# Swapping residues in a nanobody against a reverse transcriptase

The target is a reverse transcriptase from Benincaseae, possibly a single domain of it.

Target sequence: MSCVVQSSLVIEIVRRQSEDINLQKKLEKSKKGLEVEFELRTDRAIVKQGRLCVSNISKLKNAILEEAHSATYTMHPGSTKMYRTLKKTYWWSGMKREIAEYVDRCLICQ

Starting nanobody, numbered sequentially along the chain: QVQLVESGGGLVQPGRSLRLSCAASGYSVEYLKMAWYRQAPGKQRELVASIDNLGRTEYADSVKGRFTISRDNGKNTVYLQMNSLKPEDTAVYYCNVGSGEYWGQGTQVTVSS

This is the structural model for those sequences.
Amino acid sequence: MSCVVQSSLVIEIVRRQSEDINLQKKLEKSKKGLEVEFELRTDRAIVKQGRLCVSNISKLKNAILEEAHSATYTMHPGSTKMYRTLKKTYWWSGMKREIAEYVDRCLICQ
Amino acid sequence: QVQLVESGGGLVQPGRSLRLSCAASGYSVEYLKMAWYRQAPGKQRELVASIDNLGRTEYADSVKGRFTISRDNGKNTVYLQMNSLKPEDTAVYYCNVGSGEYWGQGTQVTVSS
Repeated sequence: MSCVVQSSLVIEIVRRQSEDINLQKKLEKSKKGLEVEFELRTDRAIVKQGRLCVSNISKLKNAILEEAHSATYTMHPGSTKMYRTLKKTYWWSGMKREIAEYVDRCLICQ
Repeated sequence: QVQLVESGGGLVQPGRSLRLSCAASGYSVEYLKMAWYRQAPGKQRELVASIDNLGRTEYADSVKGRFTISRDNGKNTVYLQMNSLKPEDTAVYYCNVGSGEYWGQGTQVTVSS
């Protein structure tokens, strides 16, 4: 994230935040001091406690899960380790459950 | 609640220019995708131009090279500069924020001899 090069996936996640009115409402509440969980970074990304917020768009979530499951994280065991890794970077509502469902579906299909 | 007020429409002759403005209140729209749509009588509303939170713009093919979308974050306002207007550009123009979530009431643009 702090590297010179950002992935095209991260850029698209940030662009799609501009279409997510509910996320913008959460940011505005945080700016007013009602809750302080959401922030705007200097690269215009909305984060929750430092984690990049991912809008509810299946294409984006699937891309994140696919990258984590099959690229540099091919030794994977269970959804708990995958969640622990991904939560360092990303946030979305229901994330832990959705990762568990992804892992379960993938193992079953093989 | 976001409120959007369009202005700058009118009756003009072909080949002339107009500049539309859309001022937002209630929320900061700096980080939202903003767009102009238009609707002629009896037709579906169509995208004219959009500008996202990173400044990337998109235009309908029919307006490329003639229309320019821009934003002024300090005034919470989006603009549409319409040059070389044609009768086919006649429509009500609507400001949109949040990919369809919030709409203005519209401003009429009429291009006629």

All structures and binding effects here come from computation rather than measurement.

## 1. p.Tyr31Val + p.Gly55Asp

Binder Tyr31 rests against target Leu40 and Arg44, while Gly55 has no steady partner. Would this variant be a stronger or a weaker candidate?

Stronger, by prediction, and it becomes the parent sequence. Val31 meets target Gln24, Leu27 and Leu40, with a backbone hydrogen bond to Gln24, and Asp55 forms a salt bridge with target Arg44. Either swap could explain the gain.

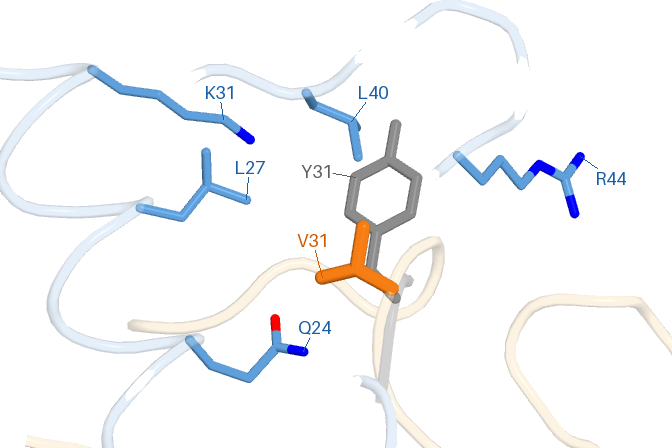
The p.Tyr31Val swap (old side chain gray, new orange) beside target Gln24, Leu27, Leu40 and Arg44 (blue). Dashes in these pictures mark polar contacts in a single prediction; the text counts only contacts that most of the models share.

## 2. p.Asn53Ser + p.Ser99Tyr

Binder Asn53 hydrogen-bonds to target Val14 and Arg44 and touches Ser18; Ser99 grazes target Glu19. True or false: this variant binds less tightly than the parent sequence.

True, it is predicted to bind far less tightly, and no reliable pose emerges. Serine may be too short to reach Val14's backbone, or tyrosine too bulky.

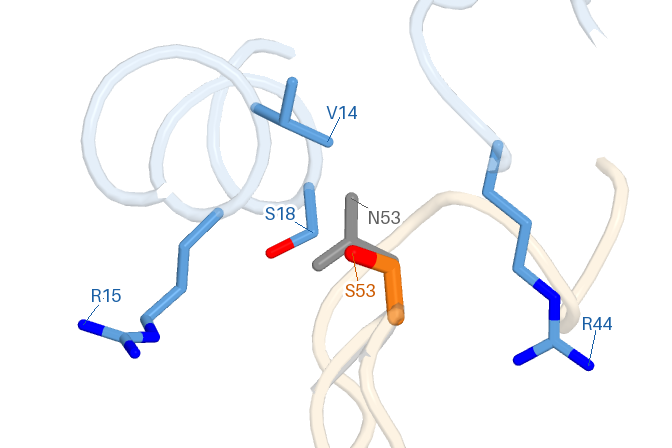
The p.Asn53Ser swap, overlaid on the parent's pose, near target Val14, Ser18 and Arg44.

## 3. p.Ser28Thr + p.Val31Asn

Binder Ser28 hydrogen-bonds to target Glu28 and Lys31; Val31 contacts target Gln24, Leu27 and Leu40. Are these swaps expected to enhance or reduce affinity?

They are expected to enhance it, and both carry forward. The new residues make only faint contacts and Asp55's salt bridge disappears, but binder Tyr27, Leu32 and Leu54 gain packing, which may compensate.

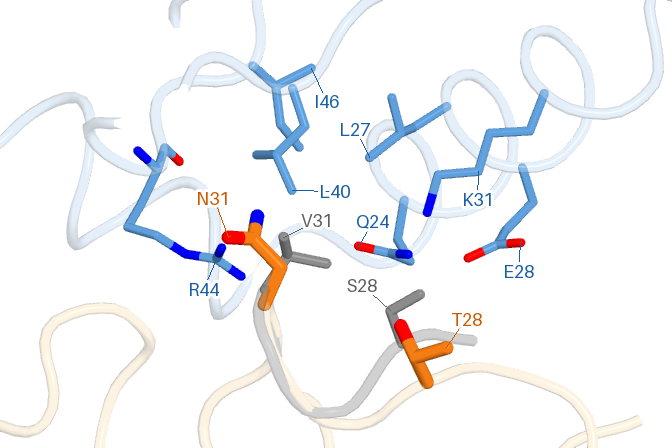
The p.Ser28Thr + p.Val31Asn swaps near target Gln24, Glu28, Lys31 and Leu40.

## 4. p.Leu32His + p.Lys33His

Binder Leu32 lies against target Ile21 and Gln24; Lys33 pairs backbones with target Ser18 and salt-bridges to Glu19. Is this candidate stronger or weaker?

Far weaker in the model, which cannot place it confidently. Histidine, polar and mostly uncharged, probably replaces neither a hydrophobic contact nor a positive charge well.

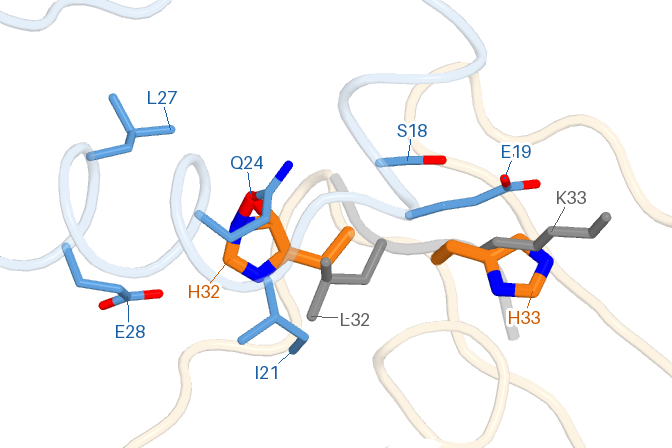
The p.Leu32His + p.Lys33His swaps near target Ser18, Glu19, Ile21 and Gln24.

## 5. p.Asn31Ser + p.Leu54Pro

Binder Asn31 brushes the target around Gln24 and Leu40; Leu54 covers target Val14, Arg15 and Arg44. True or false: binding loosens.

True, predicted binding falls sharply, with no dependable pose. Proline may distort the CDR2 loop, though serine could share the blame.

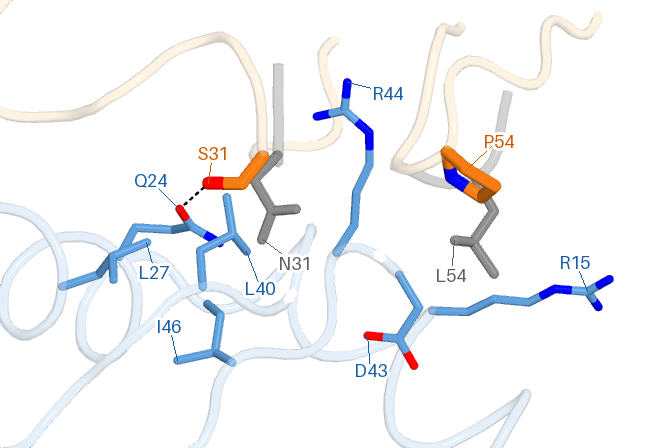
The p.Asn31Ser + p.Leu54Pro swaps near target Arg15, Gln24, Leu40 and Arg44.

## 6. p.Asn31Val + p.Leu32Ile + p.Gly98Ala

Binder Asn31 has only glancing contacts, Leu32 touches target Ile21 and Gln24, and Gly98 skims target Ser18 and Glu19. Should affinity rise or fall?

It is expected to rise, making this the parent sequence. Val31 regains its backbone bond to target Gln24 and meets Leu40, Ile32 touches Gln24, and Ala98 has no steady contact. Restored bonds from binder Asn53 and Asp55 to target Arg44, and a bond from Thr28 to target Lys31, plausibly help.

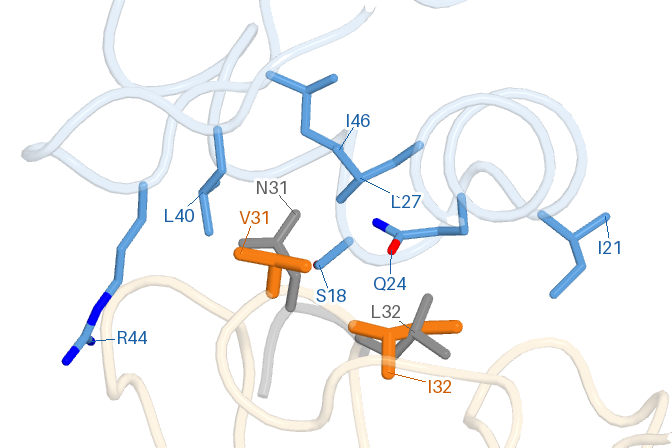
The p.Asn31Val + p.Leu32Ile swaps near target Ile21, Gln24 and Leu40.

## 7. p.Thr28Leu + p.Asn53Thr + p.Arg56Tyr

Binder Thr28 hydrogen-bonds to target Glu28 and Lys31, and Asn53 to target Val14 and Arg44; Arg56 adjoins the target's like-charged Arg15. Would this be a stronger or weaker candidate?

Much weaker, as computed, and its placement is uncertain. Lost hydrogen bonds may outweigh any relief from charge repulsion.

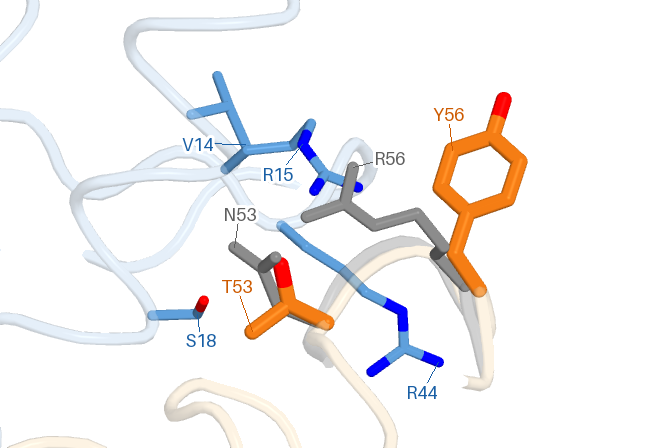
The p.Asn53Thr + p.Arg56Tyr swaps near target Val14, Arg15 and Arg44.

## 8. p.Asp55Tyr + p.Val97Ala

Binder Asp55 salt-bridges to target Arg44, and Val97 just reaches target Ile21. True or false: this variant binds less tightly.

True, according to the prediction. Tyr55 only grazes Arg44, Ala97 has no steady contact, and binder Asn53 loses its bond to Arg44. That arginine probably prefers a negative partner to a neutral ring.

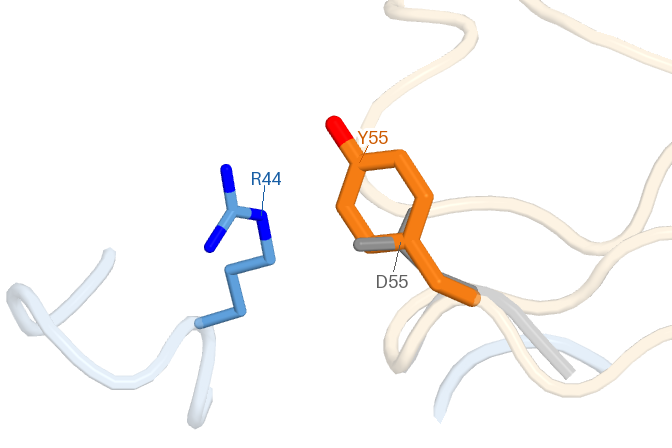
The p.Asp55Tyr swap beside target Arg44.

## 9. p.Thr28Val + p.Leu54Gly + p.Arg56Trp

Binder Thr28 bonds to target Glu28 and Lys31, Leu54 covers target Val14 and Arg15, and Arg56 also touches Arg15. Do these swaps enhance or reduce affinity?

They are expected to reduce it. Val28 sits against target Leu27, Glu28 and Lys31 without hydrogen bonds, while Gly54 and Trp56 make no lasting contact. The missing hydroxyl and lost CDR2 packing may both matter.

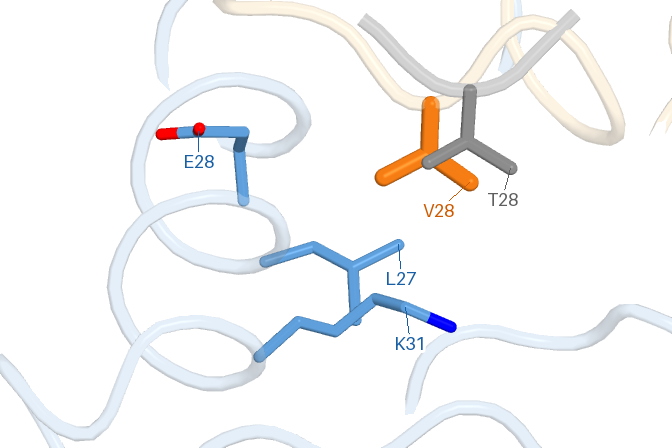
The p.Thr28Val swap near target Leu27, Glu28 and Lys31.

## 10. p.Glu30Asn + p.Asn53Phe

Binder Glu30 salt-bridges to target Arg44, and Asn53 bonds to target Val14 and Arg44. Stronger candidate or weaker?

Far weaker by prediction, with no trustworthy pose. Likely causes are the lost negative charge and a phenyl ring that cannot hydrogen-bond to the target's backbone.

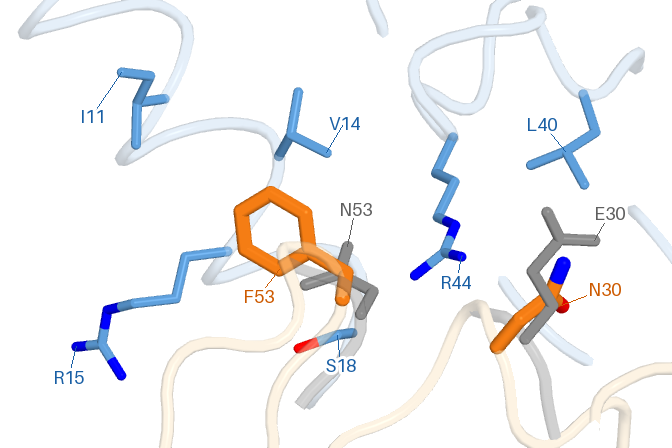
The p.Glu30Asn + p.Asn53Phe swaps near target Val14, Ser18 and Arg44.

## 11. p.Tyr27Asp + p.Val31His

Binder Tyr27 leans on target Ile21 and Gln24; Val31 contacts target Gln24 and Leu40. True or false: binding weakens.

True, modelled binding weakens. Asp27 salt-bridges to target Lys31 and His31 adds a hydrogen bond to target Gln24, but binder Thr28 loses its bonds. The new contacts apparently fail to repay that loss and the missing aromatic packing.

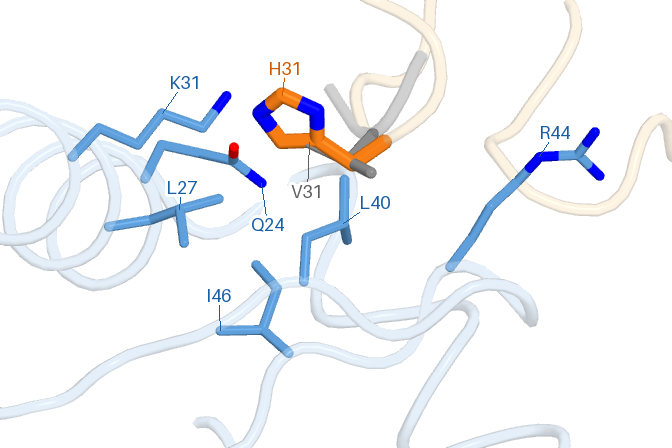
The p.Val31His swap near target Gln24, Leu27 and Leu40.

## 12. p.Thr28Ala + p.Asn53Thr

Binder Thr28 bonds to target Glu28 and Lys31, and Asn53 to target Val14 and Arg44. Is affinity expected to increase or decrease?

A steep decrease is expected, and the pose is unresolved. Alanine lacks the hydroxyl, and branched threonine probably cannot mimic asparagine's amide.

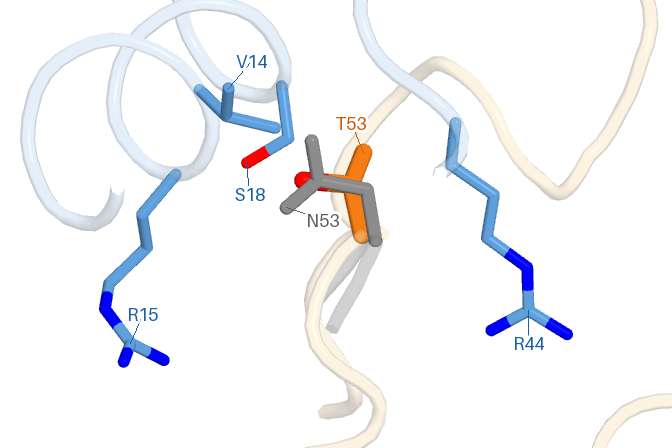
The p.Asn53Thr swap, overlaid on the parent's pose, near target Val14, Ser18 and Arg44.

## 13. p.Tyr27Phe + p.Arg56His + p.Glu101Ser

Binder Tyr27 touches target Ile21 and Gln24, Arg56 adjoins target Arg15, and Glu101 salt-bridges to target Lys25. Would this candidate be stronger or weaker?

Neither; it is predicted to be about equivalent, so the parent sequence stays. Phe27 preserves the ring's contacts, His56 has no steady partner, and Ser101 meets target Ile21. The tyrosine hydroxyl and this salt bridge seem dispensable.

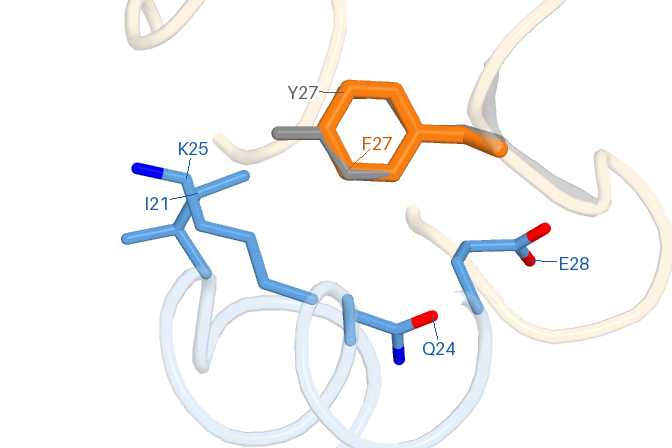
The p.Tyr27Phe swap near target Ile21 and Gln24.

## 14. p.Asp52Asn + p.Arg56Gln

Binder Asp52 salt-bridges to target Arg15, while binder Arg56 puts a like charge beside it. True or false: this variant binds less tightly.

False; computed binding is roughly equal, and the parent sequence remains. Both new residues merely brush Arg15, so losing an attraction may cancel losing a repulsion.

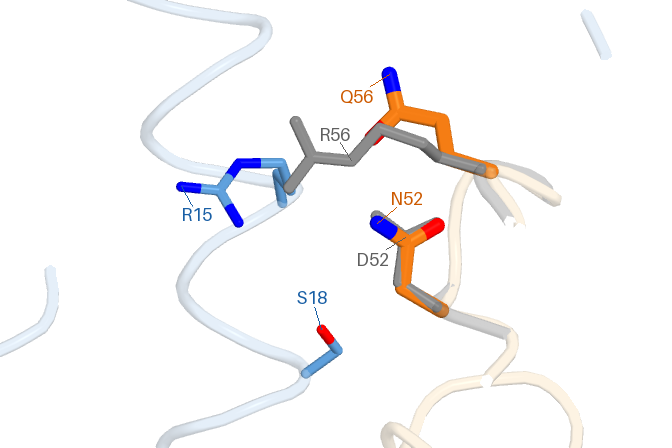
The p.Asp52Asn + p.Arg56Gln swaps near target Arg15 and Ser18.

## 15. p.Val31Tyr + p.Ile32Leu + p.Leu54Phe

Binder Val31 contacts target Gln24 and Leu40, Ile32 touches Gln24, and Leu54 covers target Val14 and Arg15. Affinity-enhancing or affinity-reducing?

Expected to be strongly reducing. Tyr31 and Leu32 keep those contacts, while Phe54 trades target Arg15 for Arg44. Binder Thr28 loses its bonds to target Glu28, and Glu30 its packing against Arg44, so the larger rings may displace their neighbors.

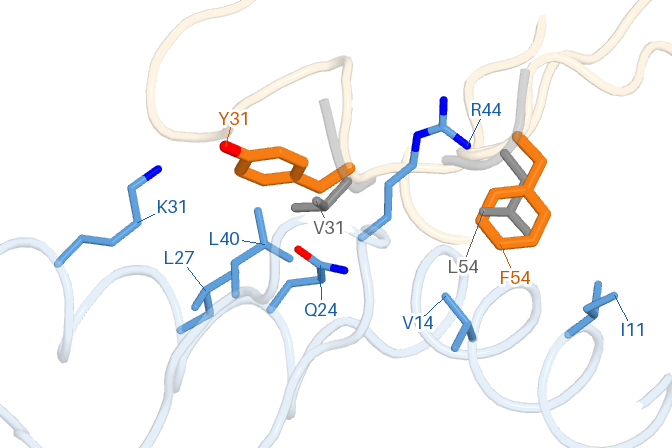
The p.Val31Tyr + p.Leu54Phe swaps near target Val14, Gln24, Leu40 and Arg44.

## 16. p.Lys33Asn + p.Leu54Trp + p.Arg56Gln

Binder Lys33 engages target Ser18 and Glu19, Leu54 covers target Val14 and Arg15, and Arg56 adjoins Arg15. Is this a stronger or weaker candidate?

Much weaker, the model suggests. Asn33 bonds to Ser18 but offers Glu19 no salt bridge, Trp54 keeps leucine's partners, and Gln56 skims Arg15. The missing charge is a likely cause, though tryptophan's bulk may contribute.

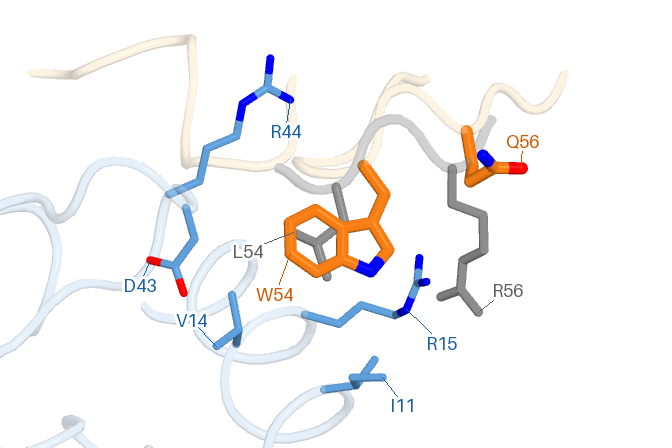
The p.Leu54Trp + p.Arg56Gln swaps near target Val14 and Arg15.

## 17. p.Val31Asn + p.Asn53Gln + p.Tyr102Glu

Binder Val31 contacts target Gln24 and Leu40, Asn53 bonds to target Val14 and Arg44, and Tyr102 grazes target Lys25. True or false: binding loosens.

True, and by a large predicted margin, with no settled pose. Since Asn31 is tolerated in step 3, suspicion falls on the longer amide at 53 or the new charge at 102.

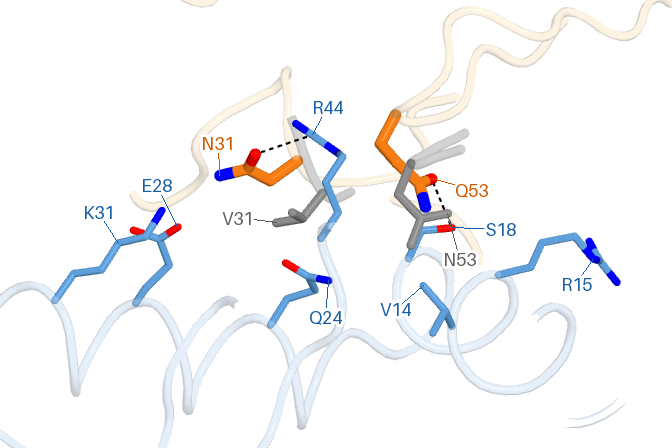
The p.Val31Asn + p.Asn53Gln swaps near target Val14, Ser18, Gln24 and Arg44.

## 18. p.Gly26Ser + p.Ile32Phe + p.Leu54Asn

Binder Gly26 brushes target Glu28, Ile32 touches target Gln24, and Leu54 covers target Val14 and Arg15. Should affinity rise or fall?

It is expected to fall sharply, and no convincing pose appears. Phenylalanine may crowd the interface, and polar asparagine may suit Val14 poorly.

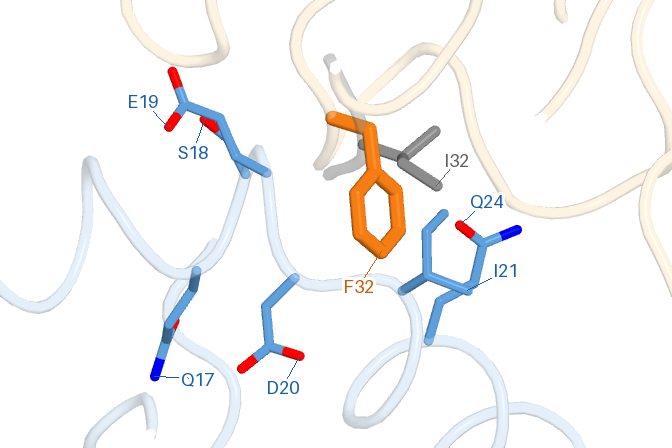
The p.Ile32Phe swap near target Ser18, Ile21 and Gln24.

## What does this target want from a binder?

The best design comes from step 6 and carries p.Ser28Thr + p.Tyr31Val + p.Leu32Ile + p.Gly55Asp + p.Gly98Ala. It is predicted to bind far better than the start, with moderate confidence in its interface.

Final sequence: QVQLVESGGGLVQPGRSLRLSCAASGYTVEVIKMAWYRQAPGKQRELVASIDNLDRTEYADSVKGRFTISRDNGKNTVYLQMNSLKPEDTAVYYCNVASGEYWGQGTQVTVSS

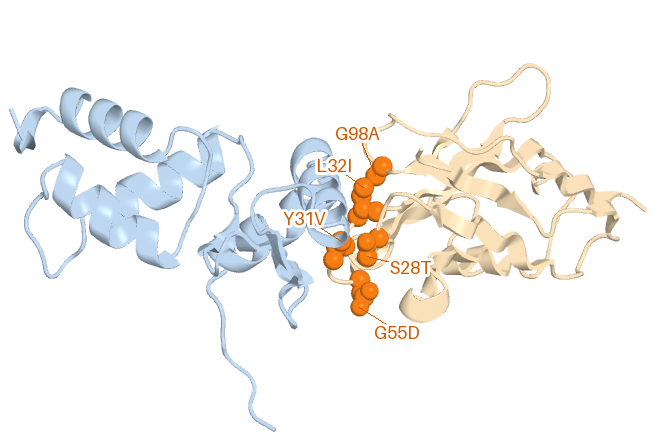
The final complex, with the target pale blue, the binder pale orange and side chains that differ from the start as orange spheres.

CDR1 and CDR2 carry the interface, though every step combines swaps, so individual roles are inferred. In CDR1, the predictions favor an aromatic ring at 27, a hydroxyl at 28 for target Glu28 and Lys31, a compact residue at 31, an aliphatic one at 32, and lysine at 33 for target Glu19. In CDR2, they favor asparagine at 53 and leucine at 54, both against target Val14. Acidic residues at binder positions 30 and 55 complement target Arg44, while positions 52, 56 and 101 appear more forgiving.

The predictions disfavor rings at 31, 32 and 54, and losing the charge at 33 or 55. Above all, they favor leaving binder Asn53 alone, since every variant that replaces it lacks a reliable pose.